# Side-chain replacements in a minibinder against a TerB family protein

The target was a TerB family tellurite resistance protein from Mariprofundus.

Target sequence: MIATLKRIWKQGTPTTTSPHDAELAVTALMVEVMRMDDKLEDAEHQRIISNLQKRFALTPAEITPLIERARRTSARALDMHQFTSVIVKSFTTGERVHILAELWQVAMADGEIDPYEEQLIRRIAELFGLDHRQFIEAKLEAAAS

Starting binder sequence: ETPAEMWKTEAGLQRWYDILTERVKEAMEAGDEARTERLVGLEYIVFNRLSRFTNARRRREGQ

Co-folded model of the target and the binder:
């Protein structure tokens, strides 16, 4: 595991967060949401992973541990606070609404959203400091795509 | 079907939630902030009740 990932997951001593740390946190949440969607085909998983790698210039050393962690994690309470606190520090409210819309798109990639997936996205919205109006705004943004 | 009838079942709550989401969209597009706030509040109430039905169903199916 590279030093950047270790720093994020320790919620560390560094008082500043690099832009790449924020990109890794967004990637981690996307991988977790994708993992919970049992209906996504392997090809769709690979397309989503490939797009994240290109978008954020992620190395295999950075993304492989995130994928492996998601495979081992039960559907229950991942400690998302480490990821969401980085995102809150790094992104404006409007940007966080857009990130939530991207999570909705991952959850909807194969059709209708499962109520469990919607509950997870609602919990992420709360950890992002977003209210229910902003949660709906993100959902509507995703549906419009 | 009335809101009171929809309140009684998971399927009814899902339809109510979907209708309310569309009404929120329409109110936002119209710039009607008072209506938006009222609809968002109602949708939140419906969402929370729907979630209880969904969780209860999952527990039964997970047995």
């Amino acid at each position: 595991m590279i030093a950047t990932l270790k720093r994020i997951w320790k919620q560390g001593t560094p008082t500043t967060t690099s832009p790449h740390d924020a990109e890794l946190a967004v990637t981690a949440l996307m991988v977790e949401v994708m993992r919970m969607d049992d209906k996504l085909e392997d090809a769709e998983h690979q397309r989503i992973i490939s797009n994240l790698q290109k978008r954020f210039a992620l190395t295999p050393a950075e993304i492989t541990p995130l994928i492996e962690r998601a495979r081992r994690t039960s559907a229950r309470a991942l400690d998302m606070h480490q990821f969401t606190s980085v995102i809150v520090k790094s992104f404006t409210t409007g940007e966080r609404v857009h990130i939530l819309a991207e999570l909705w798109q991952v959850a909807m990639a194969d059709g209708e959203i499962d109520p469990y997936e919607e509950q997870l996205i609602r919990r992420i919205a709360e950890l992002f400091g977003l209210d229910h109006r902003q949660f709906i705004e993100a959902k509507l943004e995703a549906a419009a795509s | 079907e009335t809101p009171a009838e929809m309140w009684k079942t998971e399927a009814g709550l899902q339809r109510w939630y979907d209708i309310l989401t569309e009404r929120v969209k329409e109110a936002m597009e119209a710039g009607d902030e008072a209506r938006t706030e009222r609809l968002v509040g109602l949708e939140y109430i419906v969402f929370n009740r729907l979630s209880r039905f969904t969780n209860a169903r999952r527990r039964r199916e997970g047995q």

All structures and binding outcomes here were predicted by computation, and none was measured.

## Step 1: E43N

Binder residue E43, in helix 3, rested against target I136 and was replaced with the shorter, neutral asparagine. Put simply, E43N was predicted to make the binder stick far less tightly. The variant could not be placed reliably on the target, so the cause remained unclear. The starting design stayed the parent sequence.

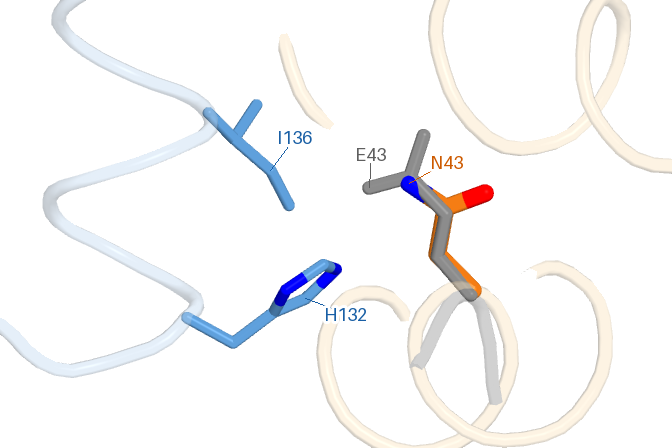
E43N overlaid on the parent's pose, with the old side chain gray, the new one orange, and target H132 and I136 blue. Throughout, dashed lines are the polar contacts of just the one model drawn; a bond that most other predictions lack is treated as absent in the text.

## Step 2: M28K

In binder helix 2, M28 touched target E137. With lysine in its place, the modelled binder engaged the target much worse than the parent sequence did, and no dependable binding arrangement emerged. Although lysine could in principle pair with E137, its charge may have been unwelcome near target R133.

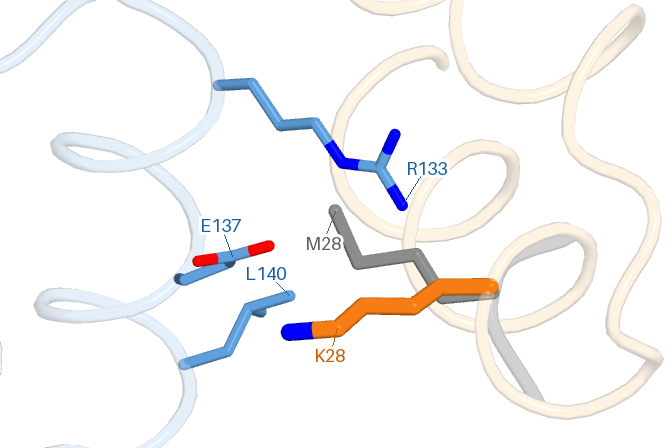
M28K overlaid on the parent's pose, beside target R133, E137 and L140.

## Step 3: R38M/S51A

Both replacements fell in binder helix 3, where R38 had no lasting target contact and S51 only grazed target Q119. The pair was computed to be strongly unfavorable for binding and was dropped. The binder's position became uncertain. Such sparse original contacts did not explain the loss, and neither replacement could be blamed individually.

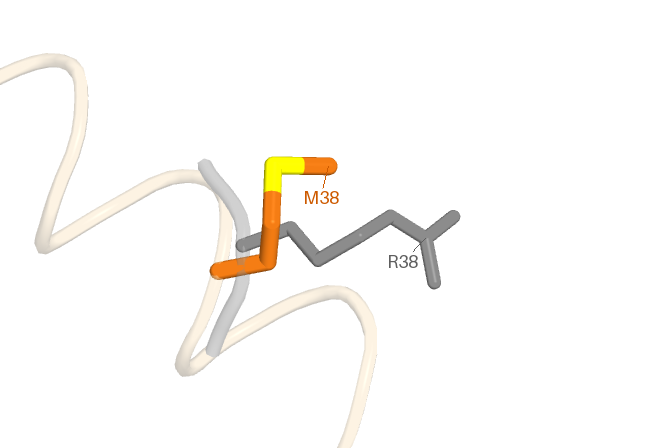
R38M overlaid on the parent's pose, with no target residue close enough to draw.

## Step 4: M28L/E37K/Y44I/F47L

Binder M28 touched target E137. In helix 3, binder E37 had no steady partner, Y44 lay against target H132, and F47 sat among target E118, R122, H132 and F135. Relative to the parent sequence, these replacements greatly weakened the predicted association and left no trustworthy model of the complex. Removing both aromatic rings near H132 was a plausible cause, although the other changes could have contributed.

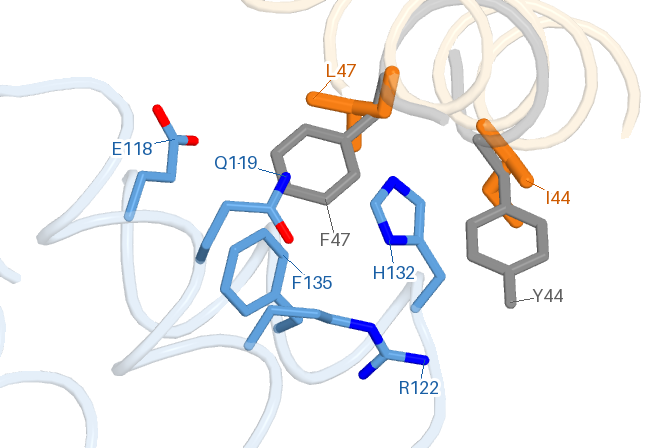
F47L and Y44I overlaid on the parent's pose, near target E118, R122, H132 and F135.

## Step 5: F47L

This step changed only binder F47, whose ring met target E118, R122, H132 and F135. In short, F47L was expected to loosen the binder's hold, and it was not kept. The model settled on no convincing placement. Leucine is hydrophobic but smaller, and it probably could not reproduce the fit of a flat ring against H132 and F135.

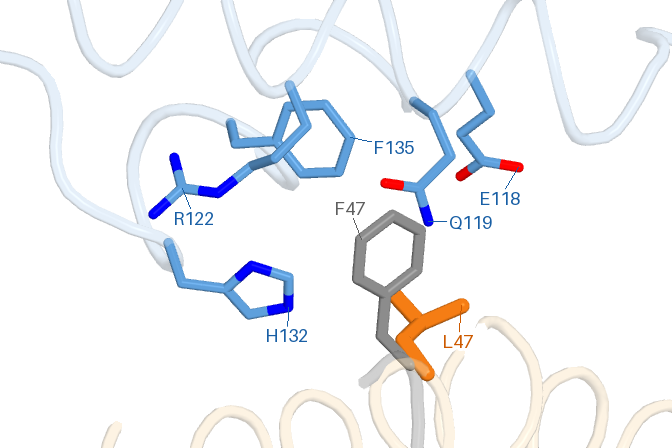
F47L overlaid on the parent's pose, among target E118, Q119, R122, H132 and F135.

## Step 6: E43N/Y44K

These neighbors in binder helix 3 touched target I136 and H132, respectively. With E43N/Y44K in place, predicted engagement was far better than for the parent sequence, and this variant became the new parent.

N43 hydrogen-bonded to target H132 while still touching I136. K44 lay against H132 and formed a backbone hydrogen bond with it. Target I136 also gained contact with binder Y17 and lost it with binder V40. The new bonds likely helped seat the helix. Since E43N alone had fared badly, the gain needed Y44K, acting either by itself or together with N43.

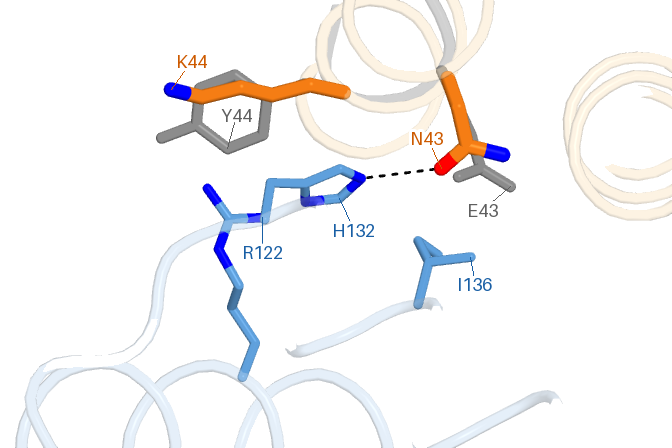
E43N and Y44K beside target R122, H132 and I136.

## Step 7: T36I/N43Q

In binder helix 3, T36 brushed target R133, while N43 bonded to target H132 and touched I136. The prediction for T36I/N43Q was highly unfavorable, with no well-defined complex. Glutamine carries the same amide as asparagine on a longer arm, which may have spoiled the bond to H132, but the effect of T36I was not separated.

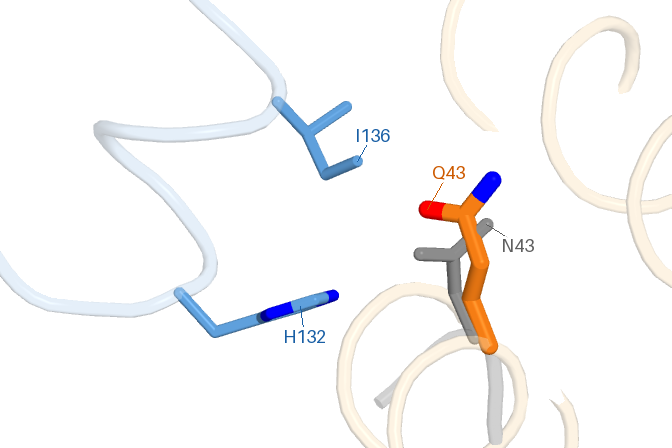
N43Q overlaid on the parent's pose, near target H132 and I136.

## Step 8: R23E

Binder R23, in helix 2, made no sustained contact with the target. Compared with the parent sequence, reversing its charge sharply weakened the computed association, and the binder could no longer be positioned with confidence. Direct contacts offered no explanation.

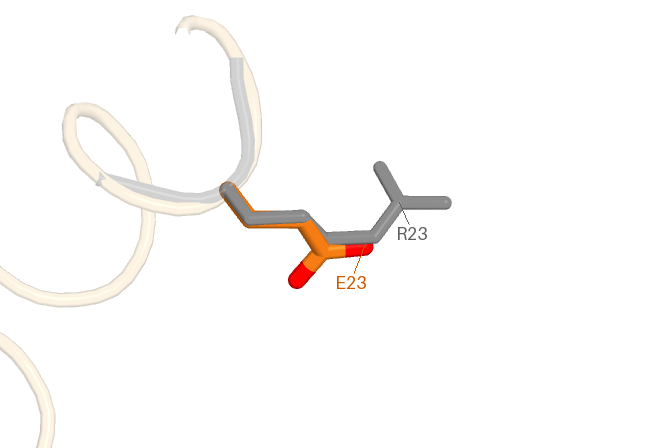
R23E overlaid on the parent's pose, with no target residue in drawing range.

## Step 9: E33R/R58Y

Toward opposite ends of binder helix 3, E33 formed a salt bridge with target R133 and R58 leaned on target Y116. Simply stated, E33R/R58Y made the modelled binder stick less tightly, so it was set aside. Y58 still touched Y116, but R33 had no stable partner, and binder S51 lost contact with target Q119. The broken salt bridge was a likely contributor, since arginine cannot supply the negative charge that complemented R133.

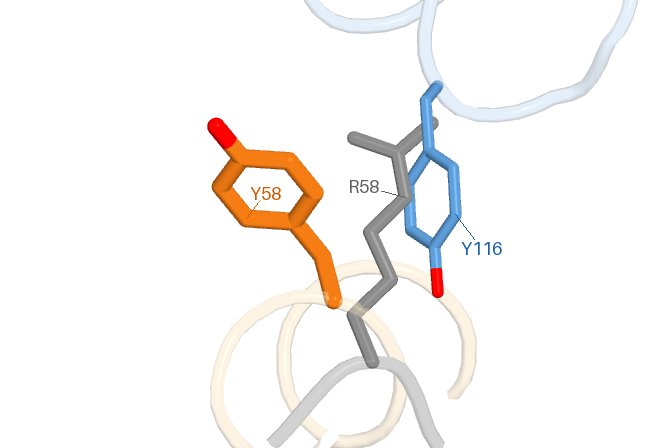
R58Y beside target Y116, with the old binder overlaid on the new pose.

## Step 10: M28L

Binder M28, which lay against target E137, was replaced with leucine. With this change, the target was predicted to be engaged far more poorly than by the parent sequence. No reliable bound structure was available to show why swapping one hydrophobic residue for another cost so much in this background.

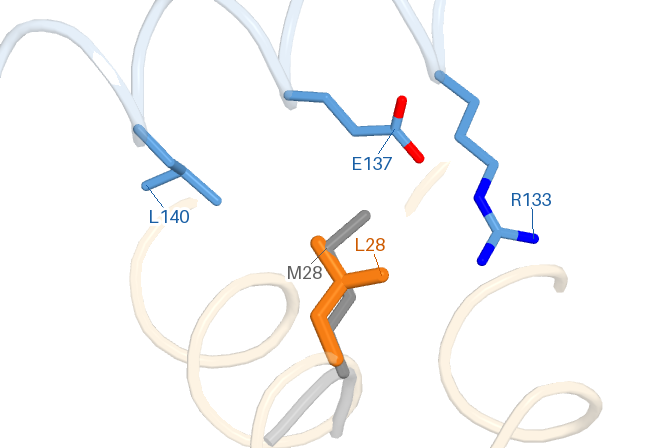
M28L overlaid on the parent's pose, near target R133, E137 and L140.

## Step 11: E33D/F47Y

Binder E33 paired with target R133, and binder F47 occupied the patch around target H132 and F135. For predicted binding, E33D/F47Y was very unfavorable, and the geometry of the complex was unresolved. Aspartate may have been too short to reach R133, or the tyrosine hydroxyl may have crowded the patch. This step could not distinguish those possibilities.

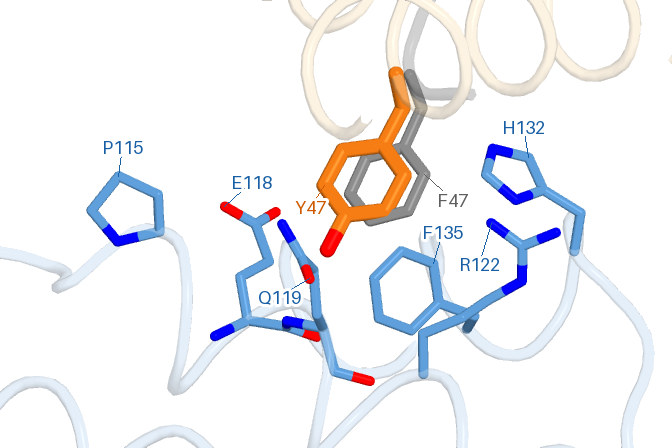
F47Y overlaid on the parent's pose, among target P115, E118, Q119, R122, H132 and F135.

## Step 12: W16L

The bulky W16, in binder helix 2, had no persistent target contact. Relative to the parent sequence, W16L strengthened the predicted association, and it was carried forward with E43N/Y44K. L16 had no regular target partner either, so the benefit was presumably indirect, perhaps through how the helix presented the adjacent binder Y17.

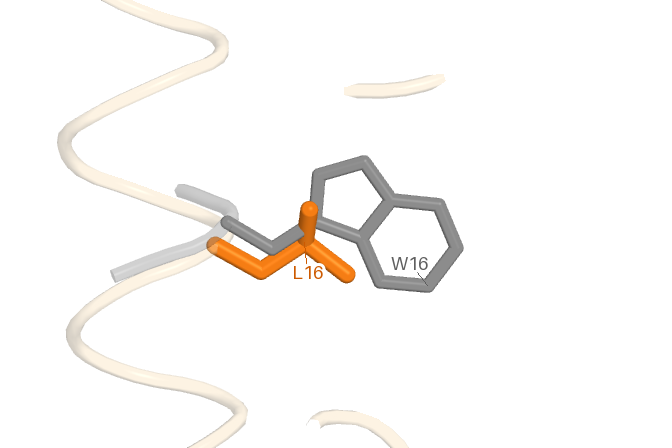
W16L, with no target residue near enough to show.

## Step 13: M28L

In the parent sequence that now carried L16, binder M28 touched target R133 and E137. Put simply, M28L was predicted to leave this binder sticking about as tightly as before, and the parent was retained. L28 only skimmed target R133, E137 and L140, suggesting that close contact here was dispensable. The contrast with step 10 showed how much a replacement's effect could depend on the rest of the binder.

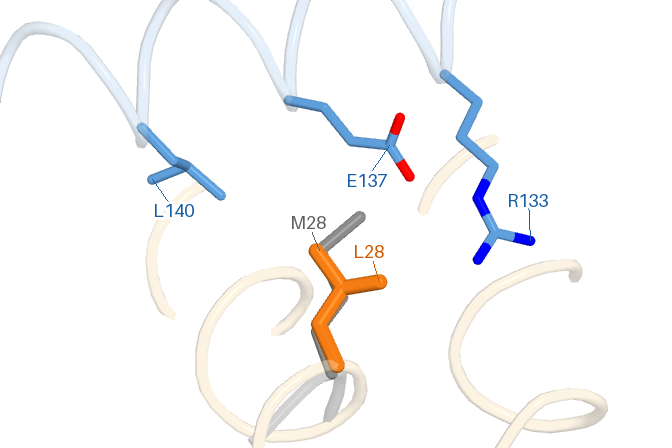
M28L beside target R133, E137 and L140.

## Step 14: Q14L/R58T

Binder Q14, in helix 2, lacked a steady partner, while binder R58 touched target Y116 and lay near the similarly charged target R76. With Q14L/R58T in place, computed engagement fell below that of the parent sequence.

L14 reached target P115, T58 kept the Y116 contact, and binder T54 met target Q119. However, binder N55 lost its hydrogen bond to Q119, which may have outweighed the added contacts and any relief of charge repulsion.

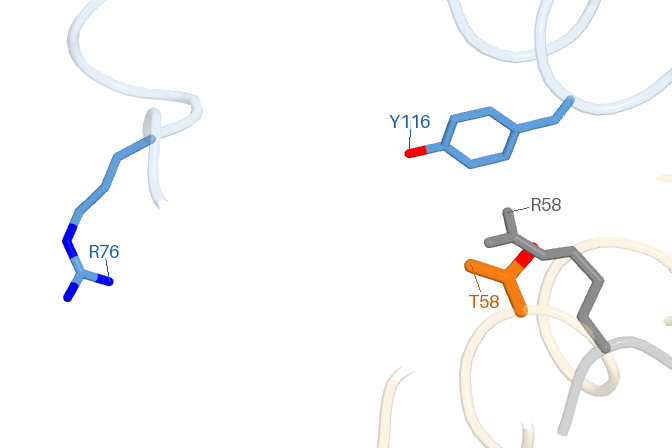
R58T beside target R76 and Y116.

## Step 15: L39A

L39, in binder helix 3, did not consistently touch the target. Trimming it to alanine had essentially no effect on predicted binding, and the parent sequence stood. A39 likewise lacked steady contact, so the position appeared to contribute little to the interface.

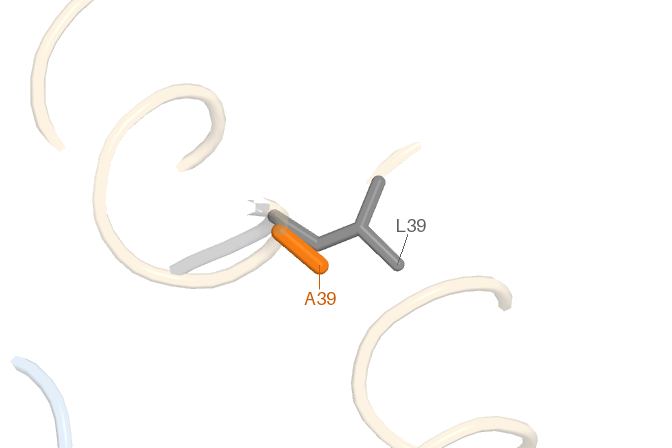
L39A, with no target residue close enough to draw.

## Step 16: Y17L/V40P/K44V/F47A

Binder Y17, in helix 2, hydrogen-bonded to target E118 and K139 and touched I136. In helix 3, V40 met target H132 and R133, K44 made its backbone bond with H132, and F47 nestled among target E118, Q119, R122, H132 and F135.

Against the parent sequence, this set severely weakened the modelled association and yielded no credible placement. It removed both aromatic side chains and put proline, a common helix breaker, into a contact helix. Any of these changes might have contributed.

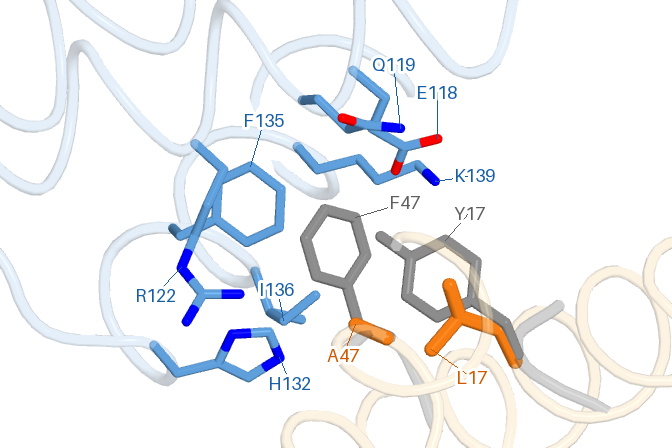
F47A and Y17L overlaid on the parent's pose, near target E118, H132, F135, I136 and K139.

## Step 17: R58S

Binder R58, lying against target Y116 and near target R76, was shortened to serine. In plain terms, R58S was expected to make the binder hold less tightly, and it was discarded. S58 still touched Y116, but the bond between binder N55 and target Q119 disappeared, as in step 14. The long arginine may have held this end of the helix in position for that bond.

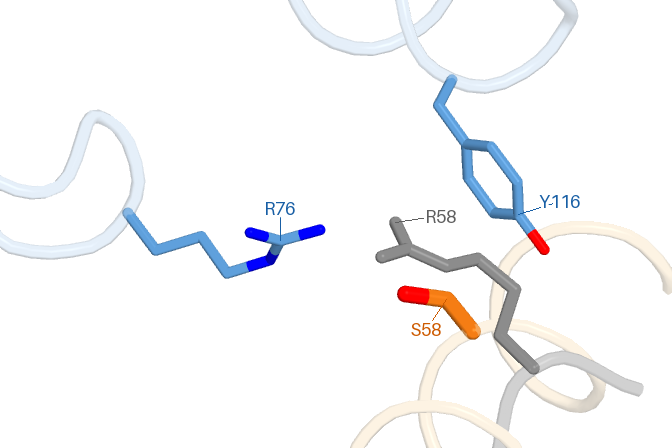
R58S beside target R76 and Y116.

## Step 18: R23E/E26A/M28L/L39A

Binder R23 and E26 in helix 2 and L39 in helix 3 had no lasting target contacts, while M28 touched target R133 and E137. With these replacements, the target was predicted to be engaged better than by the parent sequence, and all four were carried forward.

L28 grazed target R133, E137 and L140, and the others gained no steady partners, so contacts did not explain the gain. A shift in surface charge or helix stability was possible. E26A could not take sole credit, because it was never isolated and R23E had been tested alone only before W16L.

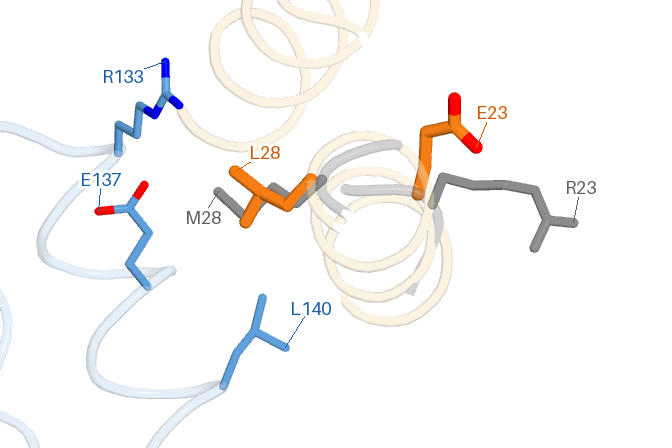
M28L and R23E, shown with target R133, E137 and L140.

## Step 19: Y17L/F47D/N55I/R58K

Binder Y17 bonded to target E118 and K139. Along binder helix 3, F47 filled the patch by target H132 and F135, N55 bonded to target Q119, and R58 touched target Y116. The combination was computed to be deeply unfavorable and was not kept.

L17 scarcely reached E118. D47 touched H132 and formed a salt bridge with target R122, but brought its negative charge close to E118. I55 touched Q119 without bonding, K58 stayed against Y116, and binder V40 regained target I136. The salt bridge apparently could not offset the lost rings and hydrogen bonds and the added repulsion.

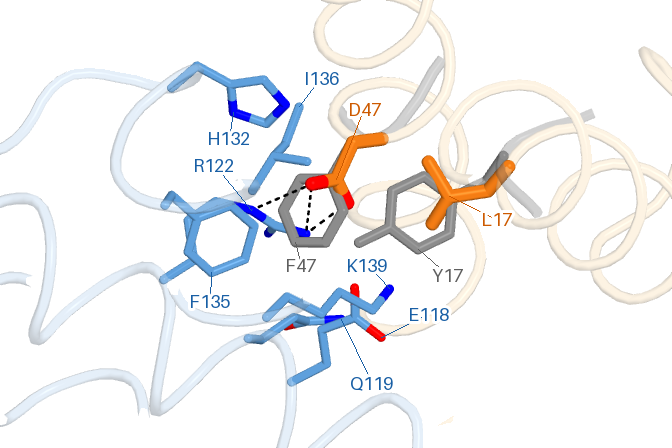
F47D and Y17L among target E118, R122, H132, F135, I136 and K139.

## The resulting design and the target's preferences

The best design came from step 18 and carried W16L/R23E/E26A/M28L/L39A/E43N/Y44K. Its interface was modelled with confidence, and its predicted binding was far better than that of the start.

Final binder sequence: ETPAEMWKTEAGLQRLYDILTEEVKAALEAGDEARTERAVGLNKIVFNRLSRFTNARRRREGQ

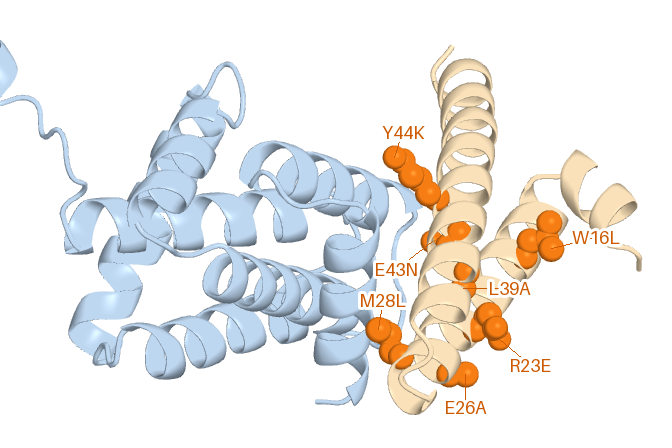
The whole final complex, with the target pale blue, the binder pale orange, and side chains that differ from the start as orange spheres.

The predictions favored a phenylalanine at binder position 47, against target E118, Q119, R122, H132 and F135. Nearby, they favored the short amide of N43 together with K44, both bonding to target H132. The best design also kept binder Y17, whose side chain could both cover target I136 and bond to E118 and K139, although it was never replaced alone. At the edges, the favored designs paired acidic binder E33 with target R133, polar N55 with target Q119, and long R58 with target Y116.

The predictions argued against leucine at binder position 47, serine at 58, and N43 without K44. They also disfavored combinations that otherwise altered F47, removed Y17, changed E33 or lengthened N43. Positions with little direct contact mattered too: leucine was preferred to tryptophan at 16, while R23E and M28L were accommodated only in backgrounds that already carried L16.